A binder to this site on the DUF2783 domain-containing protein from Nocardioides had to reconcile two kinds of surface: helices that mixed acidic and hydrophobic side chains, and loops that offered exposed backbone. The binder was a 126-residue nanobody, numbered sequentially rather than by an antibody scheme. All structures and binding effects were computed, not measured.

Target sequence: MNTTTETSRGLSSAELDELYSLLSAGLTAAGDEQTSMVLARLALLLMHEVGDKERVHAAIQDALAPW

Starting nanobody: QVQLVESGGGLVQAGGSLRLSCAVSGRTDGIYQAGWFRQAPGKEREFVATIIVLDGSTLYADSVKGRFTISRDTAKNMVFLQMNSLKIEDTALYYCAVKKLRSRGSEPGRHLISYWGQGTQVTVSS

In silico complex, binder last:
Amino acid sequence: MNTTTETSRGLSSAELDELYSLLSAGLTAAGDEQTSMVLARLALLLMHEVGDKERVHAAIQDALAPW
Amino acid sequence: QVQLVESGGGLVQAGGSLRLSCAVSGRTDGIYQAGWFRQAPGKEREFVATIIVLDGSTLYADSVKGRFTISRDTAKNMVFLQMNSLKIEDTALYYCAVKKLRSRGSEPGRHLISYWGQGTQVTVSS
């Protein structure tokens, strides 16, 4: 049983591609006017799943960082 | 792990048009955003345009709105910049860039990584 300090596991390349495709298809089905609301809800759900303030804060900063 | 090669630059008269292309290769899964930037001699690199892969939404610098259009061909991993009504002040080295979500790894720090091309020169003459 591999219990250790919480570390980011990340998604594999294959997992990311599959999940990205699923999300893209779902957004297309929901329509352009719903995209922002769906993504906002998804972000909140993912924040809940992460469950760690510092990790979520770092992710928000990363998302806002310029190129 | 990701390579970007820009092409399509050149010399053009003011008022003319050019289309820049960016070929993206390597580990391209997880790319979620592409963009174009430019740098004139003696100036800082500045944002030109970006496109979000997920929904195709775009954002442009005010100086190019209505004249430049970013687009992409997902099947071919290509990013384009159509530049119309070119002005002398558009003269610059134009860079393609992409942002990718890092796949599983142990590296600390940010997970949204940028990759840059070497640039293609656009020169607008009067």

The starting design could not be placed reliably on the target. Each trial made one replacement in the template, the best design up to that point.

## Trial 1: position 105

With arginine in place of Gly105 in CDR3, predicted affinity was essentially unchanged. The arginine lay against target Gly10 but brought its positive charge near target Arg55, so repulsion may have offset the contact. The starting design remained the template.

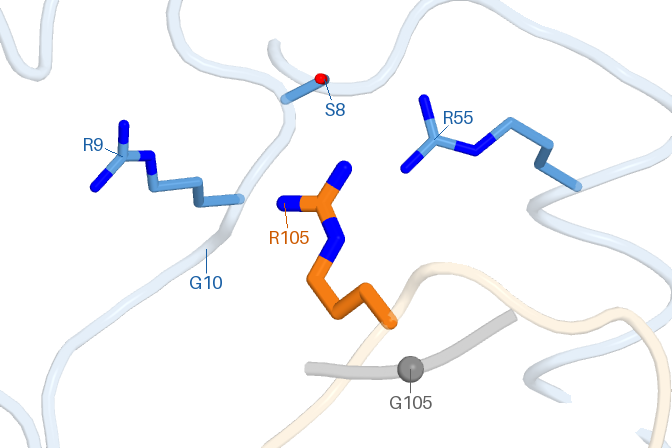
Arginine (orange) in place of Gly105 (gray), near target Ser8, Arg9, Gly10 and Arg55 (blue), with the old binder superposed on the new pose. The close-ups each come from a single predicted structure, whose polar contacts are dashed; the text follows the consensus of the predictions, so the two can differ.

## Trial 2: position 29

Serine in place of Asp29 in CDR1 helped predicted binding. Whereas the template had no dependable pose, Ser29 rested on target Ser13 and hydrogen-bonded to target Asp17. A neutral hydroxyl probably suited this acidic neighbour, which a second carboxylate would have repelled. The replacement was carried forward.

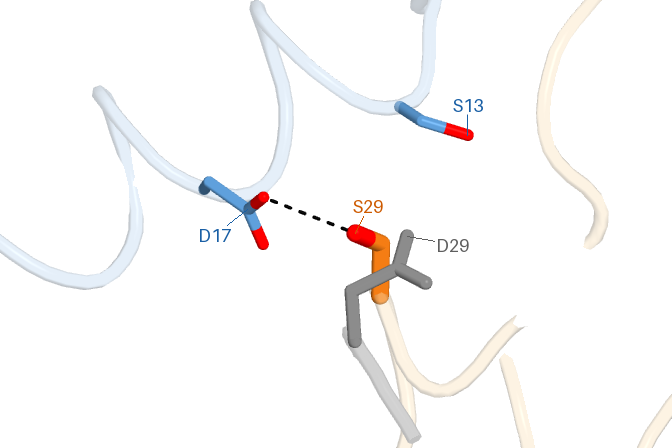
Serine in place of Asp29, with target Ser13 and Asp17.

## Trial 3: position 99

The variant with tryptophan in place of Lys99 in CDR3 seemed, in the model, to bind far less strongly than the template. Lys99 had lain against Trp67, the target's last residue, and hydrogen-bonded to its backbone; the variant could not be placed reliably. A rigid indole presumably could not imitate a flexible chain ending in an amine. Lysine was kept.

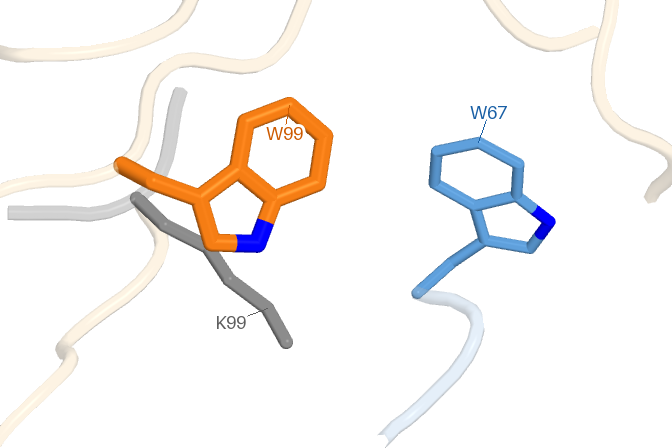
Tryptophan in place of Lys99, with target Trp67.

## Trial 4: position 53

Tryptophan in place of Val53 in CDR2 gave a predicted interface better than the template's. Valine had made no consistent contact. Trp53 packed against target Tyr20 and hydrogen-bonded to it through the binder backbone, suggesting that the larger aromatic group bridged a gap valine could not. This variant became the template.

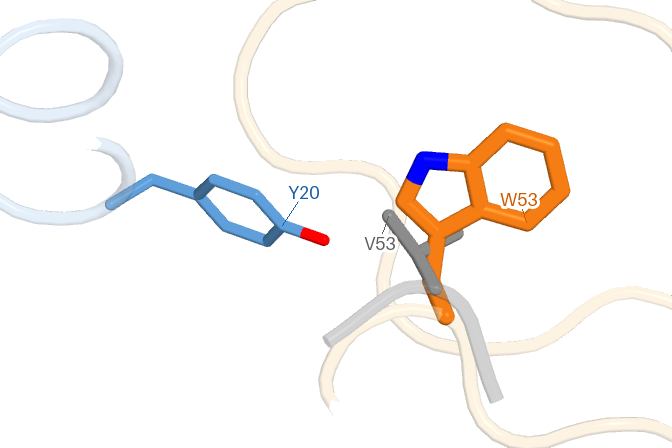
Tryptophan in place of Val53, with target Tyr20.

## Trial 5: position 105

If tyrosine stood in place of Gly105, the binder was predicted to bind worse. Glycine had formed a main-chain hydrogen bond with target Thr7, whereas tyrosine only grazed target Arg9 and Arg55. Binder Ser106 gained a backbone hydrogen bond to Arg55, and binder Pro108 met target Glu54 and Arg55. However, binder Arg102, Ser103 and Arg104 lost contacts with target Glu6, Ser13 and Ser8, respectively. CDR3 appeared to have shifted to a poorer position, and glycine was retained.

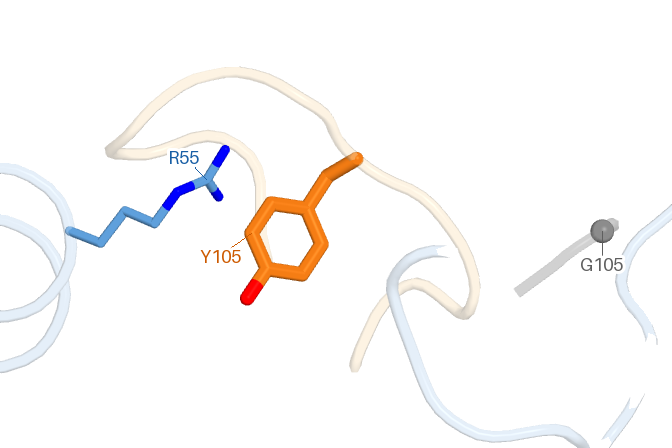
Tyrosine in place of Gly105, with target Arg55 and the old binder superposed on the new pose.

## Trial 6: position 97

Once glycine was in place of Ala97, at the base of CDR3, computed affinity stayed about the same. Alanine had packed on target Trp67, which glycine hardly reached. Binder Trp116 now met that residue, perhaps compensating for the missing methyl group. The template was unchanged.

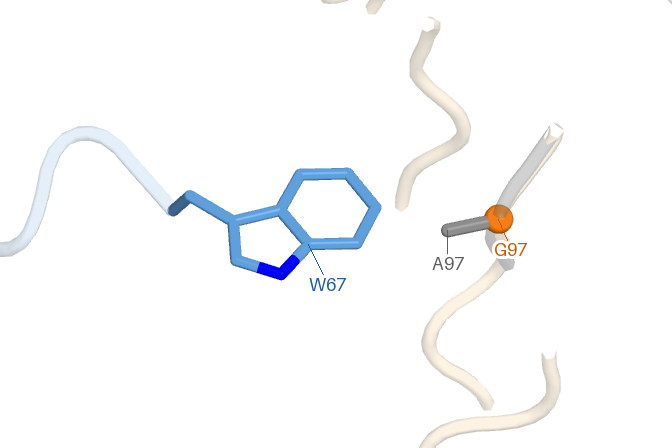
Glycine in place of Ala97, with target Trp67.

## Trial 7: position 33

Lysine in place of Gln33 in CDR1 hurt predicted binding. Both residues packed against target Trp67, but the hydrogen bond moved from the backbone of target Pro66 to that of Ala65. The neutral amide may have fitted this loop better than a longer, charged side chain. Glutamine was kept.

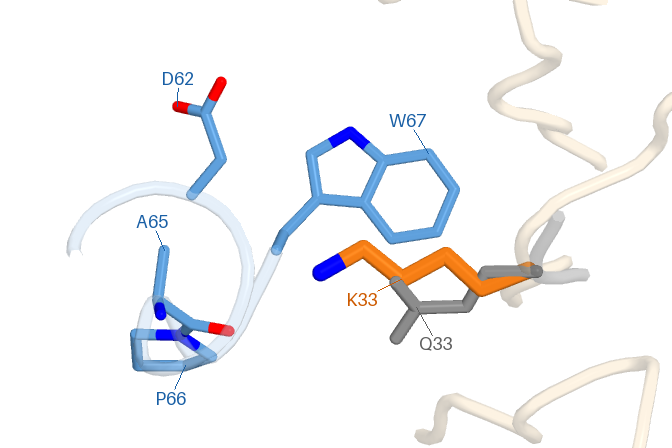
Lysine in place of Gln33, with target Asp62, Ala65, Pro66 and Trp67.

## Trial 8: position 97

The variant with leucine in place of Ala97 appeared in the model to bind less strongly than the template. Both side chains lay against target Trp67, so the contacts did not explain the loss. Since glycine had been tolerated, limited room was a plausible cause. Alanine stayed.

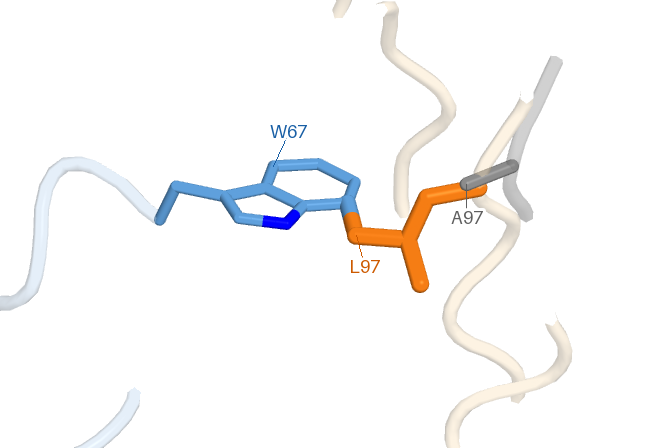
Leucine in place of Ala97, with target Trp67.

## Trial 9: position 32

The predicted interface with lysine in place of Tyr32 in CDR1 was far worse than the template's. Tyrosine had only brushed target Asp62 and Ala63, yet the variant had no reliable pose. Such light contacts could hardly account for this; tyrosine may instead have supported the binder's loops. The replacement was discarded.

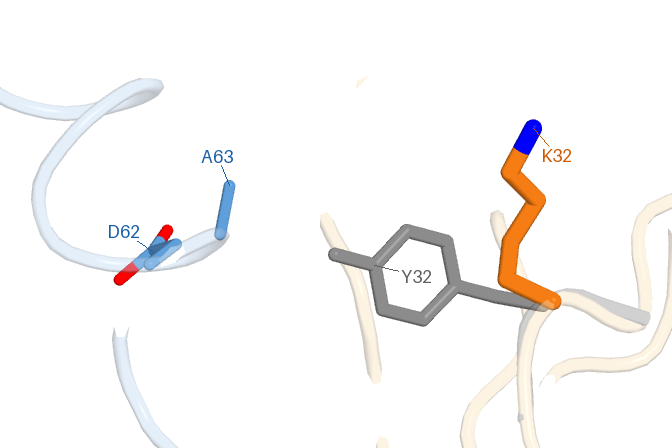
Lysine in place of Tyr32, with target Asp62 and Ala63 and the variant superposed on the earlier pose.

## Trial 10: position 55

With serine in place of Asp55 in CDR2, the binder was expected to bind about equally well. Aspartate had just reached target Thr35, and serine made no persistent contact. This peripheral position apparently contributed little with either side chain, and the template stood.

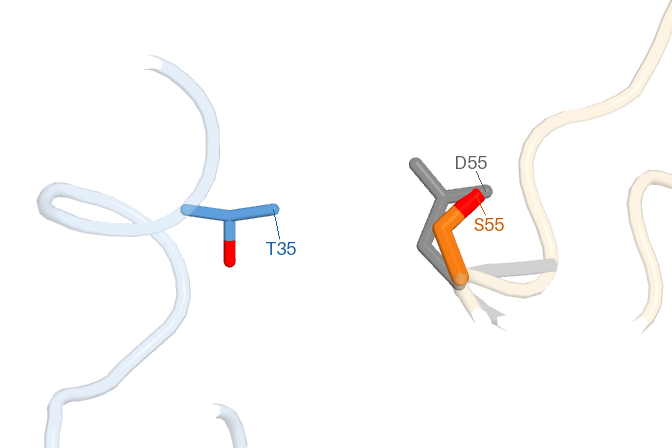
Serine in place of Asp55, with target Thr35.

## Trial 11: position 32

Once phenylalanine was in place of Tyr32, predicted affinity was lower. The marginal contacts with target Asp62 and Ala63 disappeared, and binder Arg104 no longer packed on target Leu11. Phenylalanine lacks only the hydroxyl but was less damaging than lysine, suggesting that both ring and hydroxyl mattered. Tyrosine was retained.

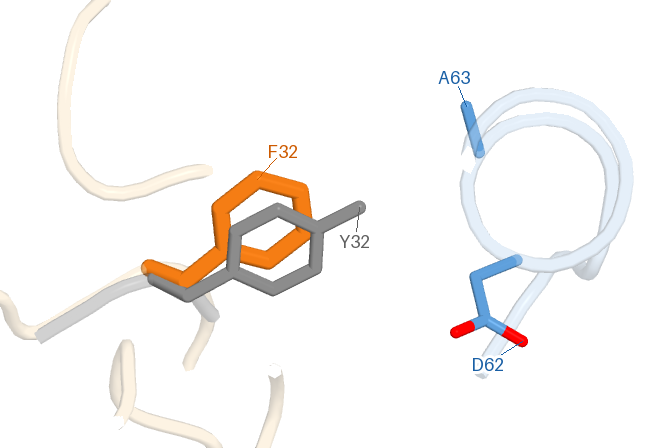
Phenylalanine in place of Tyr32, with target Asp62 and Ala63.

## Trial 12: position 102

Glutamate in place of Arg102 in CDR3 hurt modelled binding severely. Arginine had hydrogen-bonded to the backbone of target Glu6 and Arg9, whereas glutamate found no stable partner. Binder Arg104 also lost its packing on target Ser8 and its hydrogen bonds to the backbone of Gly10 and Leu11. A carboxylate cannot donate to backbone carbonyls, and the charge reversal probably loosened the neighbouring contacts too. Arginine was kept.

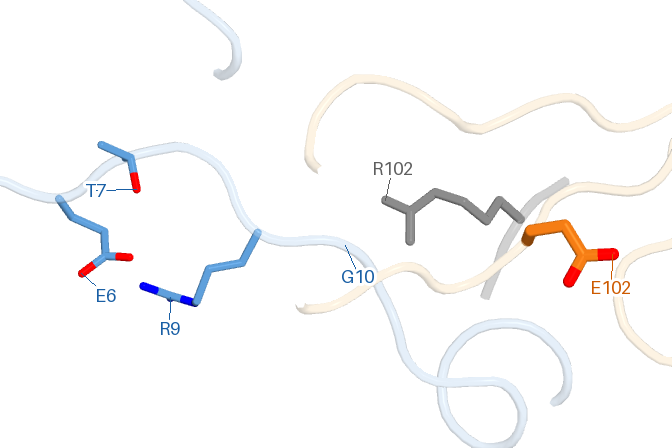
Glutamate in place of Arg102, with target Glu6, Thr7, Arg9 and Gly10.

## Trial 13: position 30

The variant with arginine in place of Gly30 in CDR1 seemed, by computation, to bind less strongly than the template. Glycine had merely skirted target Asp17. Arginine formed a salt bridge with it and packed on both it and target Leu16, while binder Leu101 gained contact with target Tyr20. In exchange, binder Ser29 lost its packing on target Ser13, Arg102 its hydrogen bond to target Glu6, and Arg104 its salt bridge with target Glu15. These losses apparently outweighed the gains, and glycine stayed.

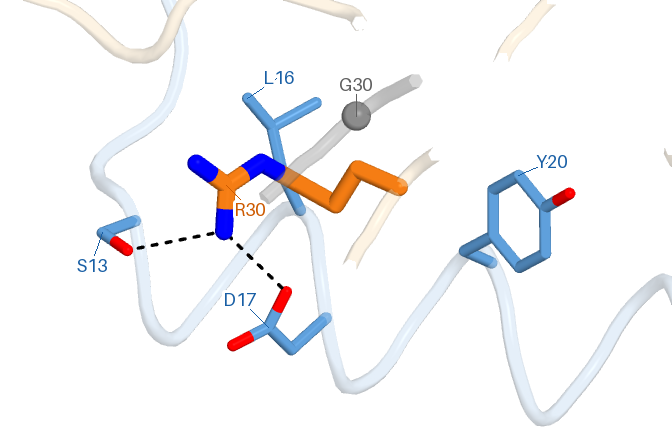
Arginine in place of Gly30, with target Ser13, Leu16, Asp17 and Tyr20.

## Trial 14: position 34

Methionine in place of Ala34 in CDR1 yielded a predicted interface better than the template's. Both residues made only glancing contact with target Trp67, which left the gain unexplained. This position usually points into the nanobody core, so methionine may have steadied the loop from within. The replacement was carried forward.

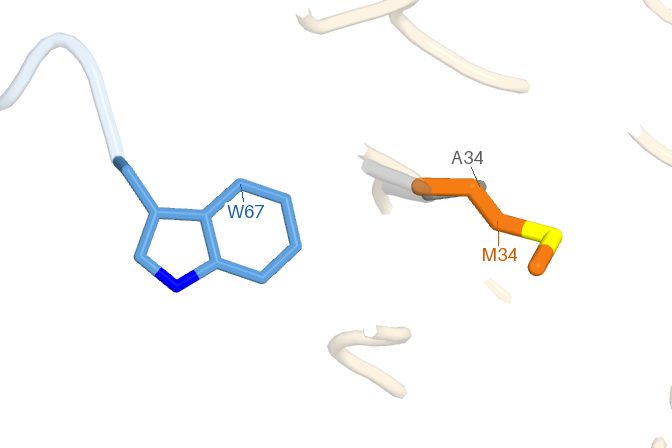
Methionine in place of Ala34, with target Trp67.

## Trial 15: position 33

If methionine stood in place of Gln33, the binder was predicted to bind worse. Packing on target Trp67 survived, but the hydrogen bond to the backbone of target Pro66 did not. Lysine had also lost that bond, suggesting that packing alone was insufficient here. Glutamine was again retained.

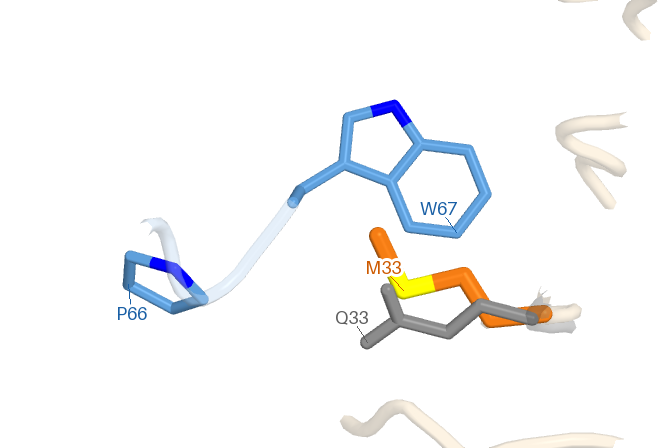
Methionine in place of Gln33, with target Pro66 and Trp67.

## Trial 16: position 54

Once alanine was in place of Leu54 in CDR2, predicted affinity was much lower. Leucine had covered target Tyr20, Leu23, Ser24 and Leu27, with a hydrogen bond from its backbone to Tyr20. Alanine only grazed Ser24, its methyl group presumably too short for this largely hydrophobic helix face. Leucine was kept.

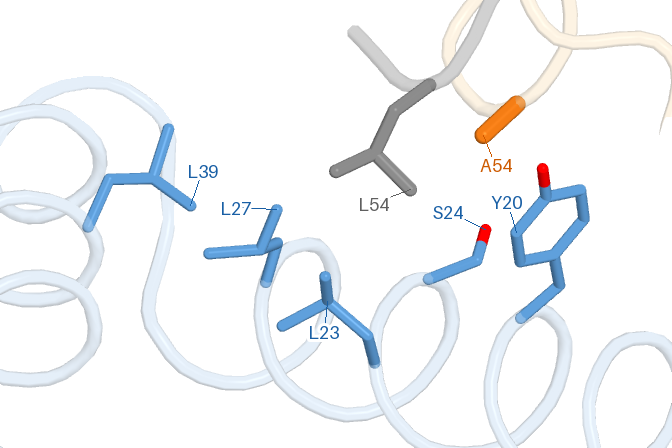
Alanine in place of Leu54, with target Tyr20, Leu23, Ser24, Leu27 and Leu39.

## The resulting design

The best design came from trial 14 and carried serine in place of Asp29, tryptophan in place of Val53 and methionine in place of Ala34. It was predicted to bind far better than the start, although confidence in its interface was only moderate.

Final nanobody: QVQLVESGGGLVQAGGSLRLSCAVSGRTSGIYQMGWFRQAPGKEREFVATIIWLDGSTLYADSVKGRFTISRDTAKNMVFLQMNSLKIEDTALYYCAVKKLRSRGSEPGRHLISYWGQGTQVTVSS

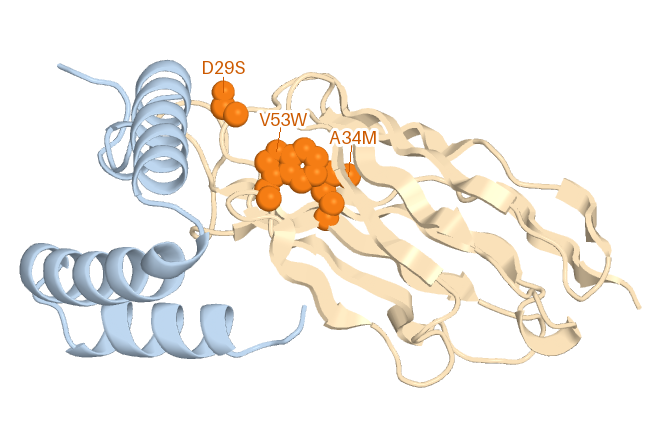
The final complex, with the target in pale blue, the binder in pale orange and side chains differing from the start as orange spheres.

On the helix bearing target Tyr20, the predictions favored large hydrophobic binder residues, Trp53 and Leu54, with a small neutral donor, Ser29, facing Asp17. Around target Pro66 and Trp67, they favored Gln33 and Lys99, which combined packing with hydrogen bonds to the target backbone, and a small residue at 97. Binder Phe37, Thr50 and Leu59 completed that patch.

Along the target's N-terminal stretch, they favored a CDR3 that engaged backbone through Arg104 and Gly105, with Arg104 also pairing with target Glu15. Arginine was strongly preferred to glutamate at 102, although it was not among the final model's contacts. Binder Arg110, His111 and Leu112 met target Asp62 but were not varied. Tyr32 and Met34 were favored despite little direct contact.

The predictions argued against acidic residues at binder positions 29 and 102, a shortened side chain at 54, and bulkier ones at 97 or 99. They also disfavored arginine at 30 and tyrosine at 105, whose new contacts came at the expense of established ones.